# Changing a minibinder against a helix-turn-helix regulator

The target was a helix-turn-helix transcriptional regulator from a Chloroflexota bacterium.

Target sequence, possibly one domain of the protein: MAGMSGRRRPLTARLEPHAVWERLNRLNMTQNELARLAGISSGYLSQLMTDRRRPGPETRRRLLEVLAAGFDDLFVLEAACEP

Starting minibinder, 94 residues: SELVELLAGYAERSRNYYPKLSGGDVERRARRTARFLVRKYAPRLSPADRRRAARDLQAAMRGVVERGTATLTLRVDGRREERRVVADLRALRQ

Predicted structure:
Amino acid sequence: MAGMSGRRRPLTARLEPHAVWERLNRLNMTQNELARLAGISSGYLSQLMTDRRRPGPETRRRLLEVLAAGFDDLFVLEAACEP
Amino acid sequence: SELVELLAGYAERSRNYYPKLSGGDVERRARRTARFLVRKYAPRLSPADRRRAARDLQAAMRGVVERGTATLTLRVDGRREERRVVADLRALRQ
């Protein structure tokens, strides 16, 4: 945990659920199907969609690939300590 | 305007995405989504105008989610545009 060595606070990526739903509708894909294709559980994806958890790099990559989206289409970078 | 029609579409589809949230959760999520959409689609607005547009969009989204209808009012370049928005539930037929 040496991230305070003259560095700014780390950013985390929040999945924007409205953006995911818009993509799912355009692709005729369900949320459960997205979880399956991204290799994550439906429960975990639900937690990402409700901001109970934030995804790491691998999960982000898989979601972007499945939804054929760019990072800024699905995610917002936020400071890790925001209330 | 083109921006007003785009954001109205997002507001109209909002009930598809937030049908089971409590009022507090609806407000928080609508605010976050509204800020995201304004930053993405209206990046050339001033910071003050973006904040105003996000608040107006949030209010319209909340109205659609909670009551099925609202008026989206946007102020862009000193001009006020209004657009009636009604819940668009077609995505729920999948």

All structures and effects on binding described here were computed, and none was measured.

## The surface around the target's His18

Round 1 put glutamine in place of Arg13 and threonine in place of Ser14, both in the binder's first helix. Arg13 had formed a salt bridge with the target's Glu22, and Ser14 had grazed its His18. The variant was predicted to bind far worse, with no reliable pose. Losing the charge pair may have hurt, but the two changes could not be judged separately.

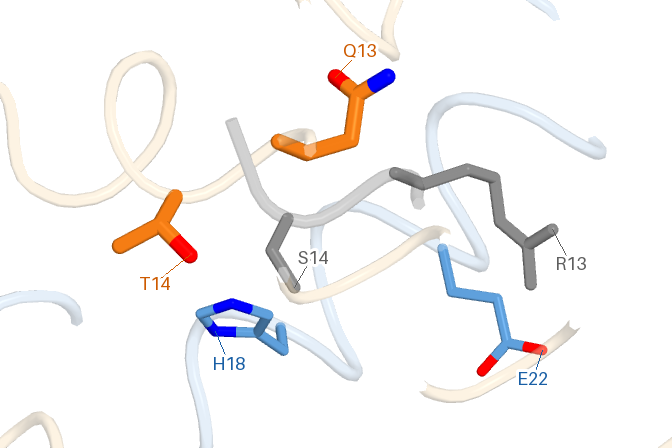
Gln13 and Thr14 near the target's His18 and Glu22, with old side chains gray, new ones orange and target residues blue. Here and below, any dashes link polar atoms that lie close in one sampled model; a bond that most other predictions lack is treated as absent in the text.

Round 2 tried serine in place of Thr33, a second-helix residue that hydrogen-bonded to the target's Glu16 and packed against both it and His18. The prediction was strongly unfavorable, and the binder could not be placed with confidence. Serine keeps the hydroxyl but lacks threonine's methyl group, which this parent may have needed for packing.

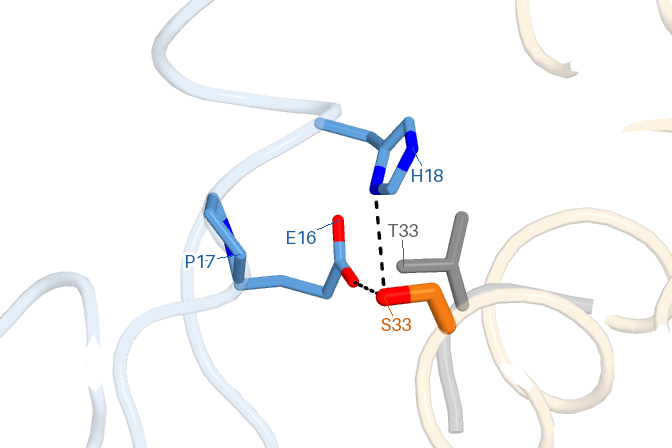
Serine in place of Thr33, beside the target's Glu16, Pro17 and His18.

Round 3 put arginine in place of Tyr18, a binder loop residue lightly touching the target's Glu16, Pro17 and His18. This sharply reduced predicted binding and left no dependable pose. Such faint contacts do not explain so large an effect.

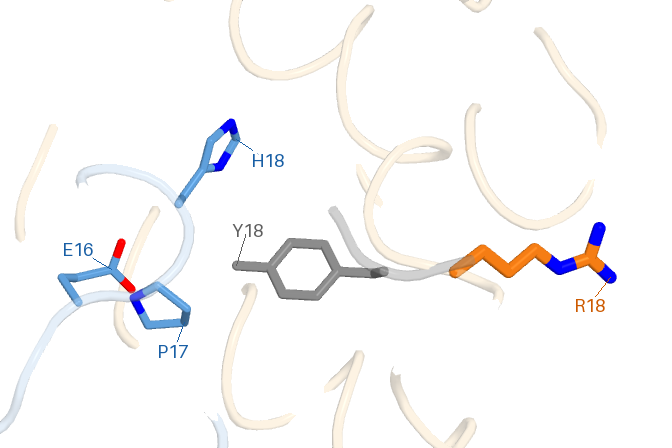
Arginine in place of Tyr18, overlaid on the parent's pose near the target's Glu16, Pro17 and His18.

## Position 32 and the target's Arg14

Round 4 combined glutamine in place of Arg32 with serine in place of Ala91. On the second helix, Arg32 had made a salt bridge to the target's Asp51, but also rested against its Arg14 and lay near its Arg54, both positively charged. Ala91, in a loop, had brushed the target's Asn25. The variant was predicted to bind better and became the parent.

Gln32 still packed against the target's Arg14, while Ser91 and the binder's Asn16 now met the target's Trp21. Relieving the crowding of positive charges may have been worth more than the lost salt bridge, though this round alone could not assign the credit.

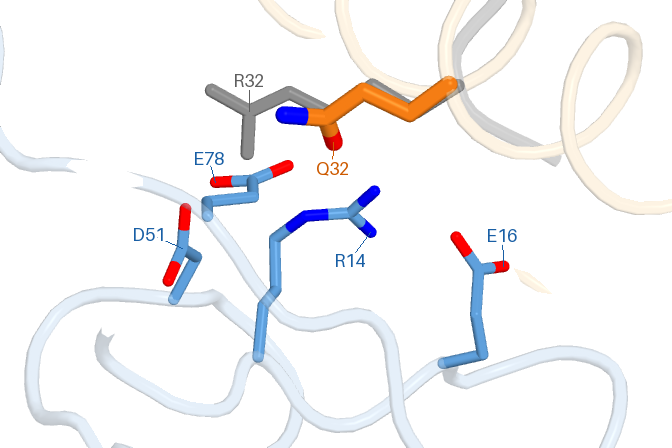
Glutamine in place of Arg32, among the target's Arg14, Glu16, Asp51 and Glu78.

Round 5 put aspartate in place of Gln32 and tryptophan in place of Ser91, which had been touching the target's Arg14 and Trp21, respectively. The pair was computed to be highly unfavorable, and no trustworthy pose emerged. Aspartate might seem a natural partner for arginine, but the target's acidic Glu16, Asp51 and Glu78 were also nearby. The bulk of tryptophan could equally have been responsible.

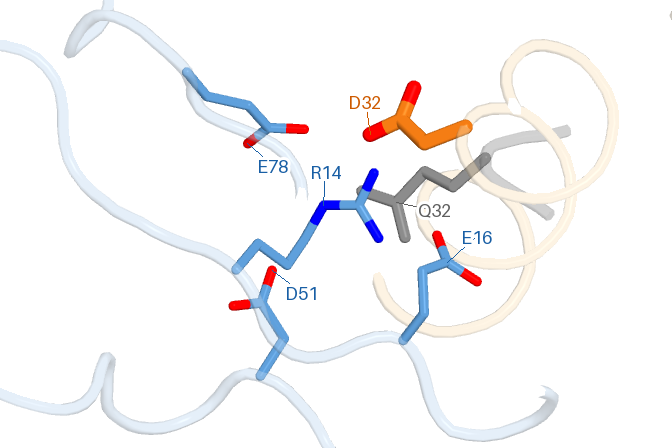
Aspartate in place of Gln32, overlaid on the parent's pose near the target's Arg14, Glu16, Asp51 and Glu78.

Round 6 restored arginine in place of Gln32, against the target's Arg14, while keeping the binder's Ser91. Predicted binding fell steeply, and the pose became uncertain. Ser91 therefore could not sustain the round 4 gain by itself. In this pose, a neutral residue apparently suited the positively charged neighborhood better.

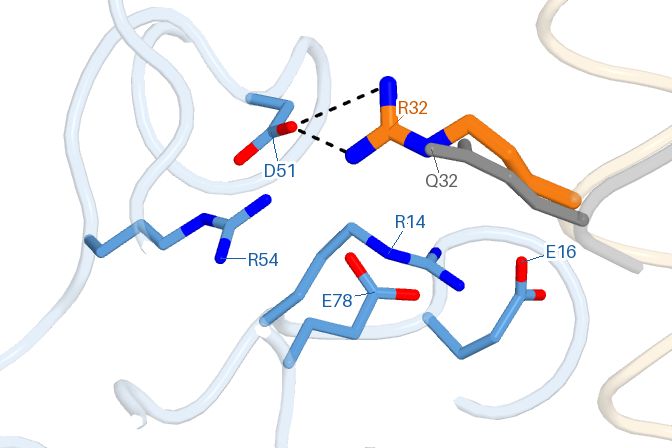
Arginine in place of Gln32, with the target's Arg14, Glu16, Asp51, Arg54 and Glu78.

## Position 10 and the target's Trp21

Round 7 tried methionine in place of Tyr10, which lay on the first helix against the target's His18 and Glu22. This variant was predicted to bind far better and took over as the parent.

The binder shifted on the target. Met10 packed against the target's His18, Trp21 and Glu22 and made a backbone hydrogen bond with His18. The binder's Ser14 also gained a hydrogen bond to that histidine, and its Tyr17 moved off the target's Trp21 and onto Pro17 and Met49. The binder's Arg13 lost its salt bridge. A flexible, nonpolar side chain probably let the helix settle where a rigid ring had not.

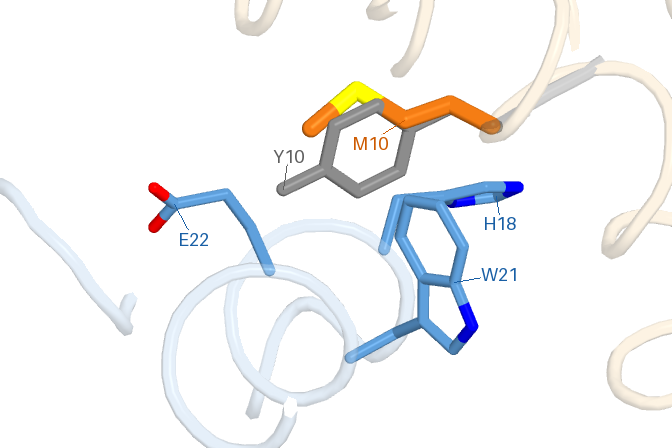
Methionine in place of Tyr10, with the old binder overlaid on the new pose by the target's His18, Trp21 and Glu22.

## The second helix and the binder's tail

Round 8 brought isoleucine in place of Lys40 and glutamine in place of Arg93. Lys40, on the second helix, had formed a salt bridge with the target's Asp73. Arg93, in the tail, had leaned on the target's Gln31 and Asn32. Together they were strongly unfavorable for predicted binding.

Ile40 only skimmed the target's Asp72 and Asp73, while Gln93 stayed against its Asn32 and added a backbone hydrogen bond. Trading a charge pair for a greasy side chain beside aspartates is the likelier cause, although neither change was tested alone.

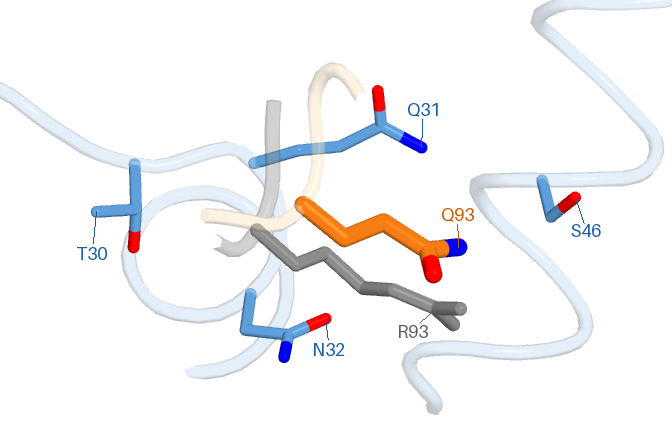
Glutamine in place of Arg93, near the target's Thr30, Gln31, Asn32 and Ser46.

Round 9 again put arginine in place of Gln32, which now made only glancing contact with the target's Arg14 and Glu78. The change did essentially nothing to predicted binding, so the parent stayed. Arg32 packed against the target's Glu78 and hydrogen-bonded to the backbone of its Leu77. The shifted pose seemed to offer arginine a more hospitable spot than it had in round 6.

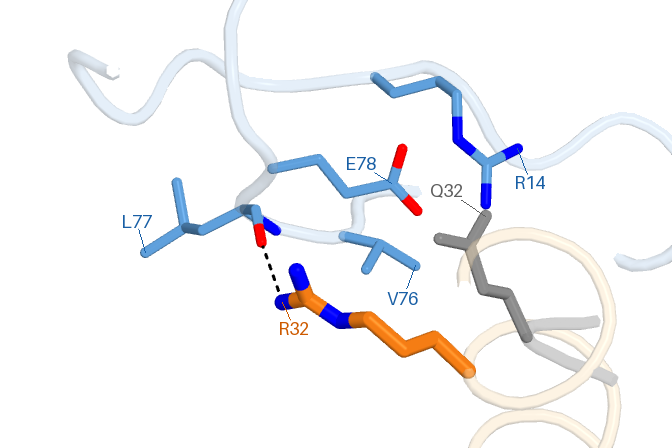
Arginine in place of Gln32, beside the target's Arg14, Val76, Leu77 and Glu78.

## Along the first helix

Round 10 placed asparagine where Ser14 had hydrogen-bonded to the target's His18. The variant was expected to bind far worse, and its position on the target was unresolved. Asparagine can form hydrogen bonds too, but its longer reach may not have matched the spacing that suited serine's hydroxyl.

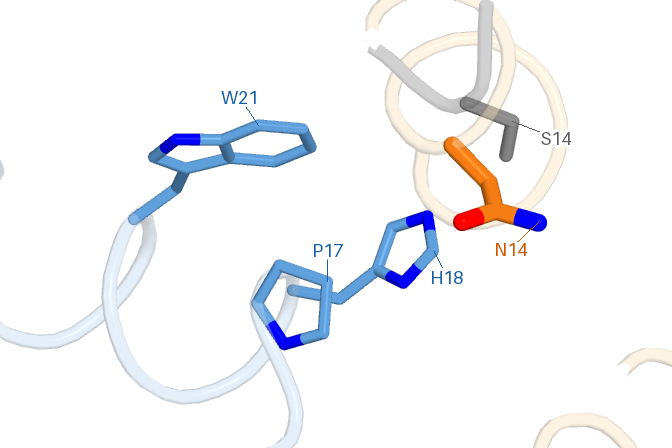
Asparagine in place of Ser14, near the target's Pro17, His18 and Trp21.

Round 11 tried phenylalanine in place of Arg13, which now rested on the target's Trp21. The computed effect was severely unfavorable, with no convincing pose. Arginine can lay its flexible chain and positive charge across a tryptophan ring, an arrangement that a stiff, neutral phenylalanine perhaps could not reproduce.

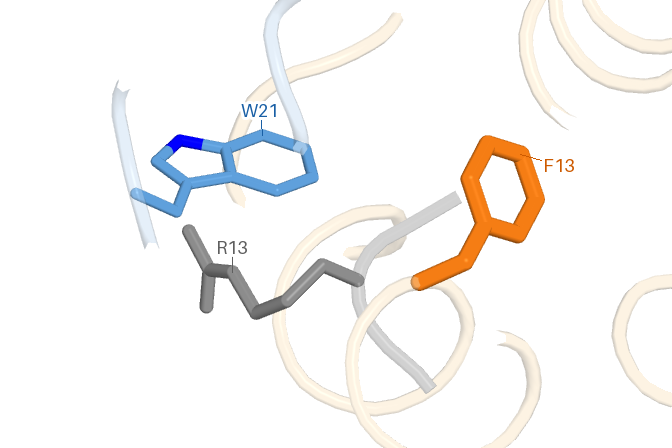
Phenylalanine in place of Arg13, next to the target's Trp21.

Round 12 paired glutamine in place of Met10 with valine in place of Tyr17. Met10 had covered the target's His18, Trp21 and Glu22, and Tyr17 its Pro17, His18 and Met49. Predicted binding dropped greatly, and no pose was credible. Glutamine is more polar than methionine and valine much shorter than tyrosine, so either could have spoiled the packing.

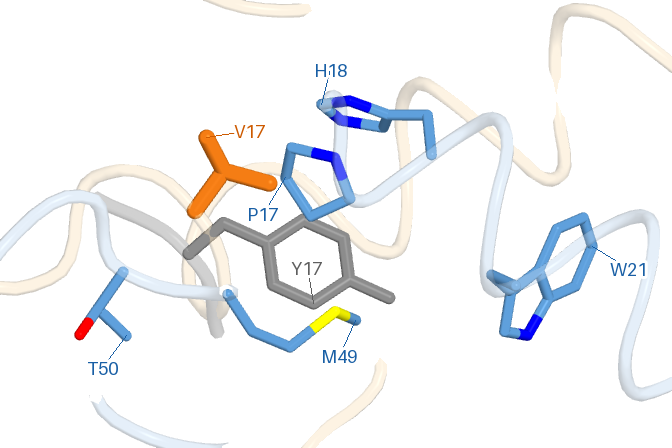
Valine in place of Tyr17, overlaid on the parent's pose near the target's Pro17, His18, Trp21, Met49 and Thr50.

Round 13 put arginine in place of Tyr17, on that same patch of the target's Pro17, His18 and Met49. This variant was modelled as binding far worse and had no well-defined pose. The largely nonpolar patch probably preferred a ring to a charged chain.

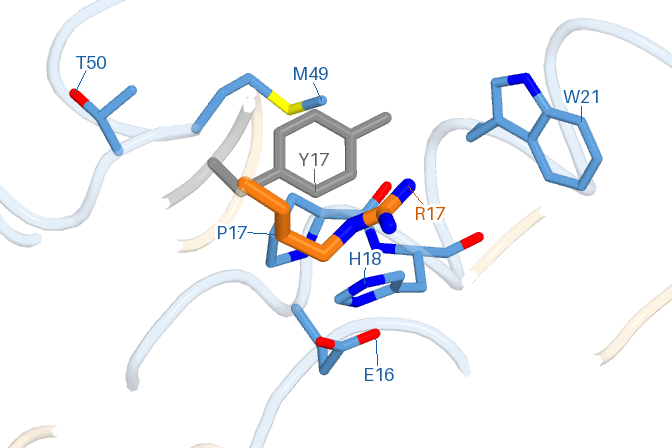
Arginine in place of Tyr17, overlaid on the parent's pose near the target's Pro17, His18, Trp21 and Met49.

Round 14 used tryptophan in place of Tyr17, along with phenylalanine in place of Met61, a third-helix residue just reaching the target's His18. The prediction was unfavorable. Trp17 kept tyrosine's contacts with the target's Pro17, His18 and Met49 and added its Trp21, while Phe61 packed against His18. These extra contacts do not explain the decline, though either larger side chain may have strained the fit.

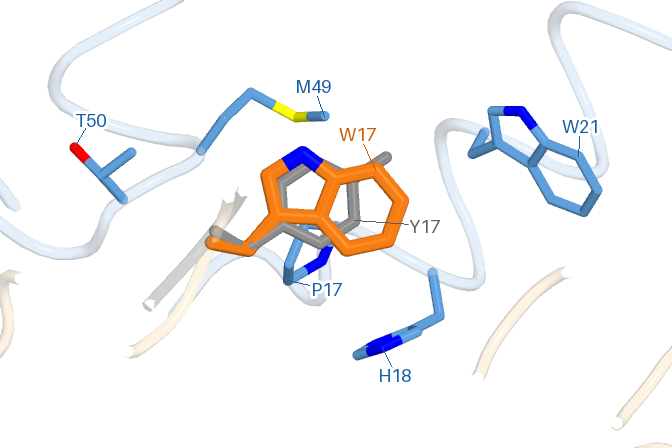
Tryptophan in place of Tyr17, among the target's Pro17, His18, Trp21, Met49 and Thr50.

Round 15 repeated tryptophan in place of Tyr17, this time with valine in place of Tyr18, which had been grazing the target's His18. The pair greatly weakened predicted binding and left the pose in doubt. Tryptophan had been compatible with a pose in round 14, so suspicion fell on the loss of Tyr18. As round 3 also hinted, that ring may help shape the binder's loop.

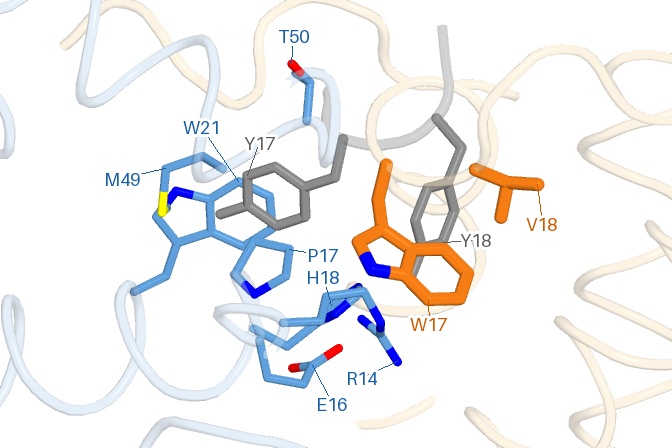
Trp17 and Val18 near the target's Arg14, Glu16, Pro17, His18, Trp21 and Met49.

## The second helix, from the target's Glu16 to its Asp73

Round 16 combined arginine in place of Gln32 with serine in place of Thr33. Gln32 had been skimming the target's Arg14 and Glu78, and Thr33 packing against its His18. The variant was predicted to bind better and became the new parent.

Arg32 lay against the target's Glu78, and Ser33 hydrogen-bonded to its Arg14 and Glu16. The binder's Phe36 also gained contact with the target's Asp72 and Asp73. Since arginine alone had made little difference in round 9, serine probably supplied the gain, possibly with arginine's help. The methyl group that seemed useful in round 2 may have obstructed hydrogen bonding in the shifted pose.

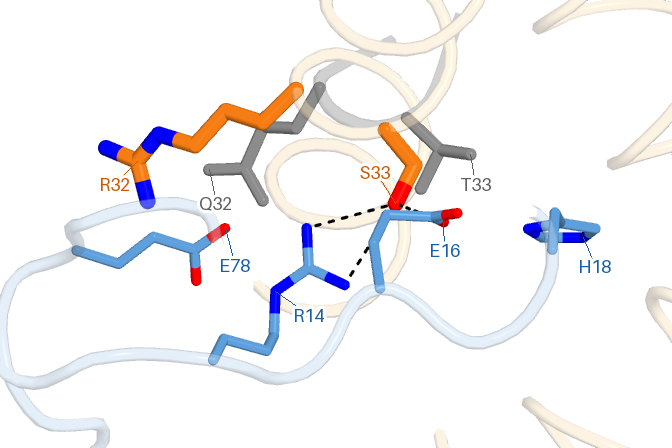
Arg32 and Ser33 with the target's Arg14, Glu16, His18 and Glu78.

Round 17 introduced isoleucine in place of Phe36 and arginine in place of Lys40. Phe36 had spanned the target's Glu16, Asp72, Asp73, Leu74 and Val76, while Lys40 paired with its Asp73. This was computed to be very unfavorable.

Ile36 reached only the target's Val76. Arg40 hydrogen-bonded to the backbone of the target's Asp72 and Asp73 but made no salt bridge, despite keeping the charge. Both the lost ring coverage and the lost charge pair could have contributed.

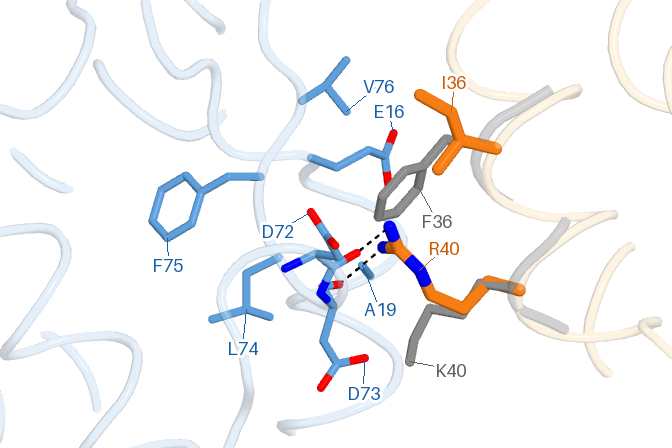
Ile36 and Arg40 near the target's Glu16, Asp72, Asp73, Leu74 and Val76.

## Position 14 and its neighbors

Round 18 put alanine in place of Gly9 and phenylalanine in place of Ser14. Gly9 had lain at the edge of the target's Trp21, and Ser14 had hydrogen-bonded to its His18. The changes reduced predicted binding.

Ala9 packed against the target's Trp21 and Phe14 against its His18, but the hydrogen bond from position 14 was gone, as were those from the binder's Ser33. The new contacts, including a hydrogen bond from the binder's Tyr18 to the target's Arg14, apparently did not compensate.

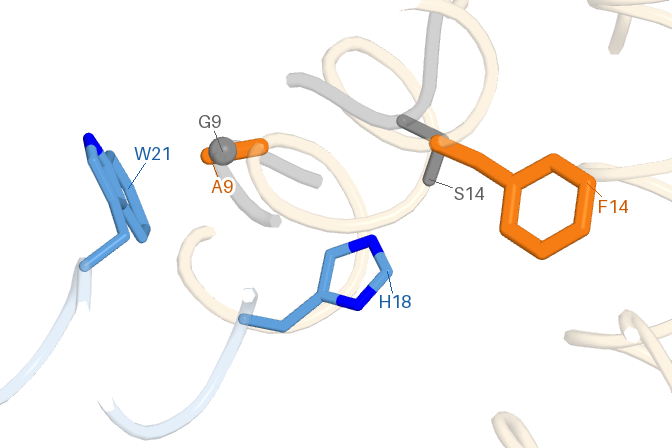
Ala9 and Phe14 beside the target's His18 and Trp21.

Round 19 tried isoleucine in place of Ser14, the partner of the target's His18, and lysine in place of Asn16, which lightly touched the target's Thr50. The variant was predicted to bind far worse, without a reliable pose. Isoleucine cannot supply serine's side-chain hydrogen bond, though the added lysine may share the blame.

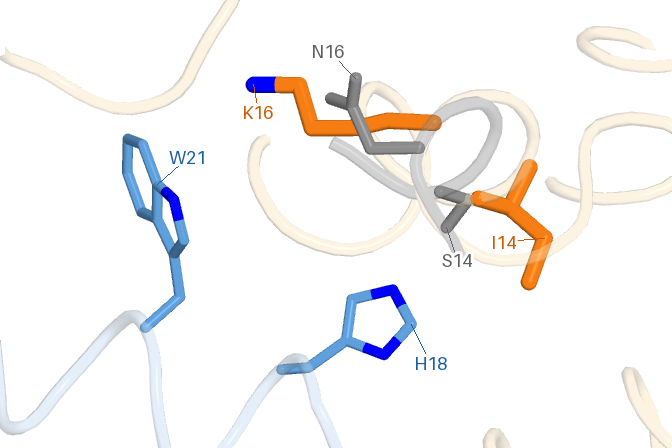
Ile14 and Lys16, with the target's His18 and Trp21.

## What this target wants from a binder

The best design came from round 16. It had a confidently modelled interface and was predicted to bind far better than the start. It carried methionine in place of Tyr10, serine in place of Thr33 and serine in place of Ala91, with position 32 back at arginine.

Its sequence: SELVELLAGMAERSRNYYPKLSGGDVERRARRSARFLVRKYAPRLSPADRRRAARDLQAAMRGVVERGTATLTLRVDGRREERRVVADLRSLRQ

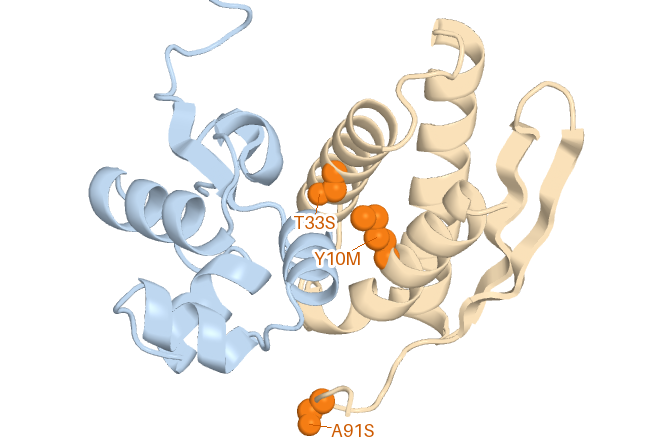
The final complex, with the target pale blue, the binder pale orange and side chains that differ from the start as orange spheres.

On the binder's first helix, the predictions favor flexible, nonpolar Met10 against the target's His18, Trp21 and Glu22, with Arg13 lying on Trp21. They favor a small hydroxyl at position 14 for the target's His18, and tyrosine at 17 over its Pro17 and Met49. The binder's Tyr18 seems worth keeping despite its faint contacts.

On the second helix, they favor Ser33 for hydrogen bonds to the target's Arg14 and Glu16, the broad ring of Phe36 across its Asp72 to Val76 stretch, and Lys40 paired with its Asp73, although the last two were only changed alongside other residues. The binder's Arg29, Leu37 and Tyr41 also held the modelled interface, meeting the target's Asp51, His18 and Glu22, respectively, but were never varied.

The predictions argue against larger residues at binder position 14, a charge at 17, phenylalanine at 13, and crowding the target's Arg14 with positive charge. They also depend on the pose: Arg32 and Ser33 each fared badly before Met10 shifted the binder, yet both belonged to the best design afterward.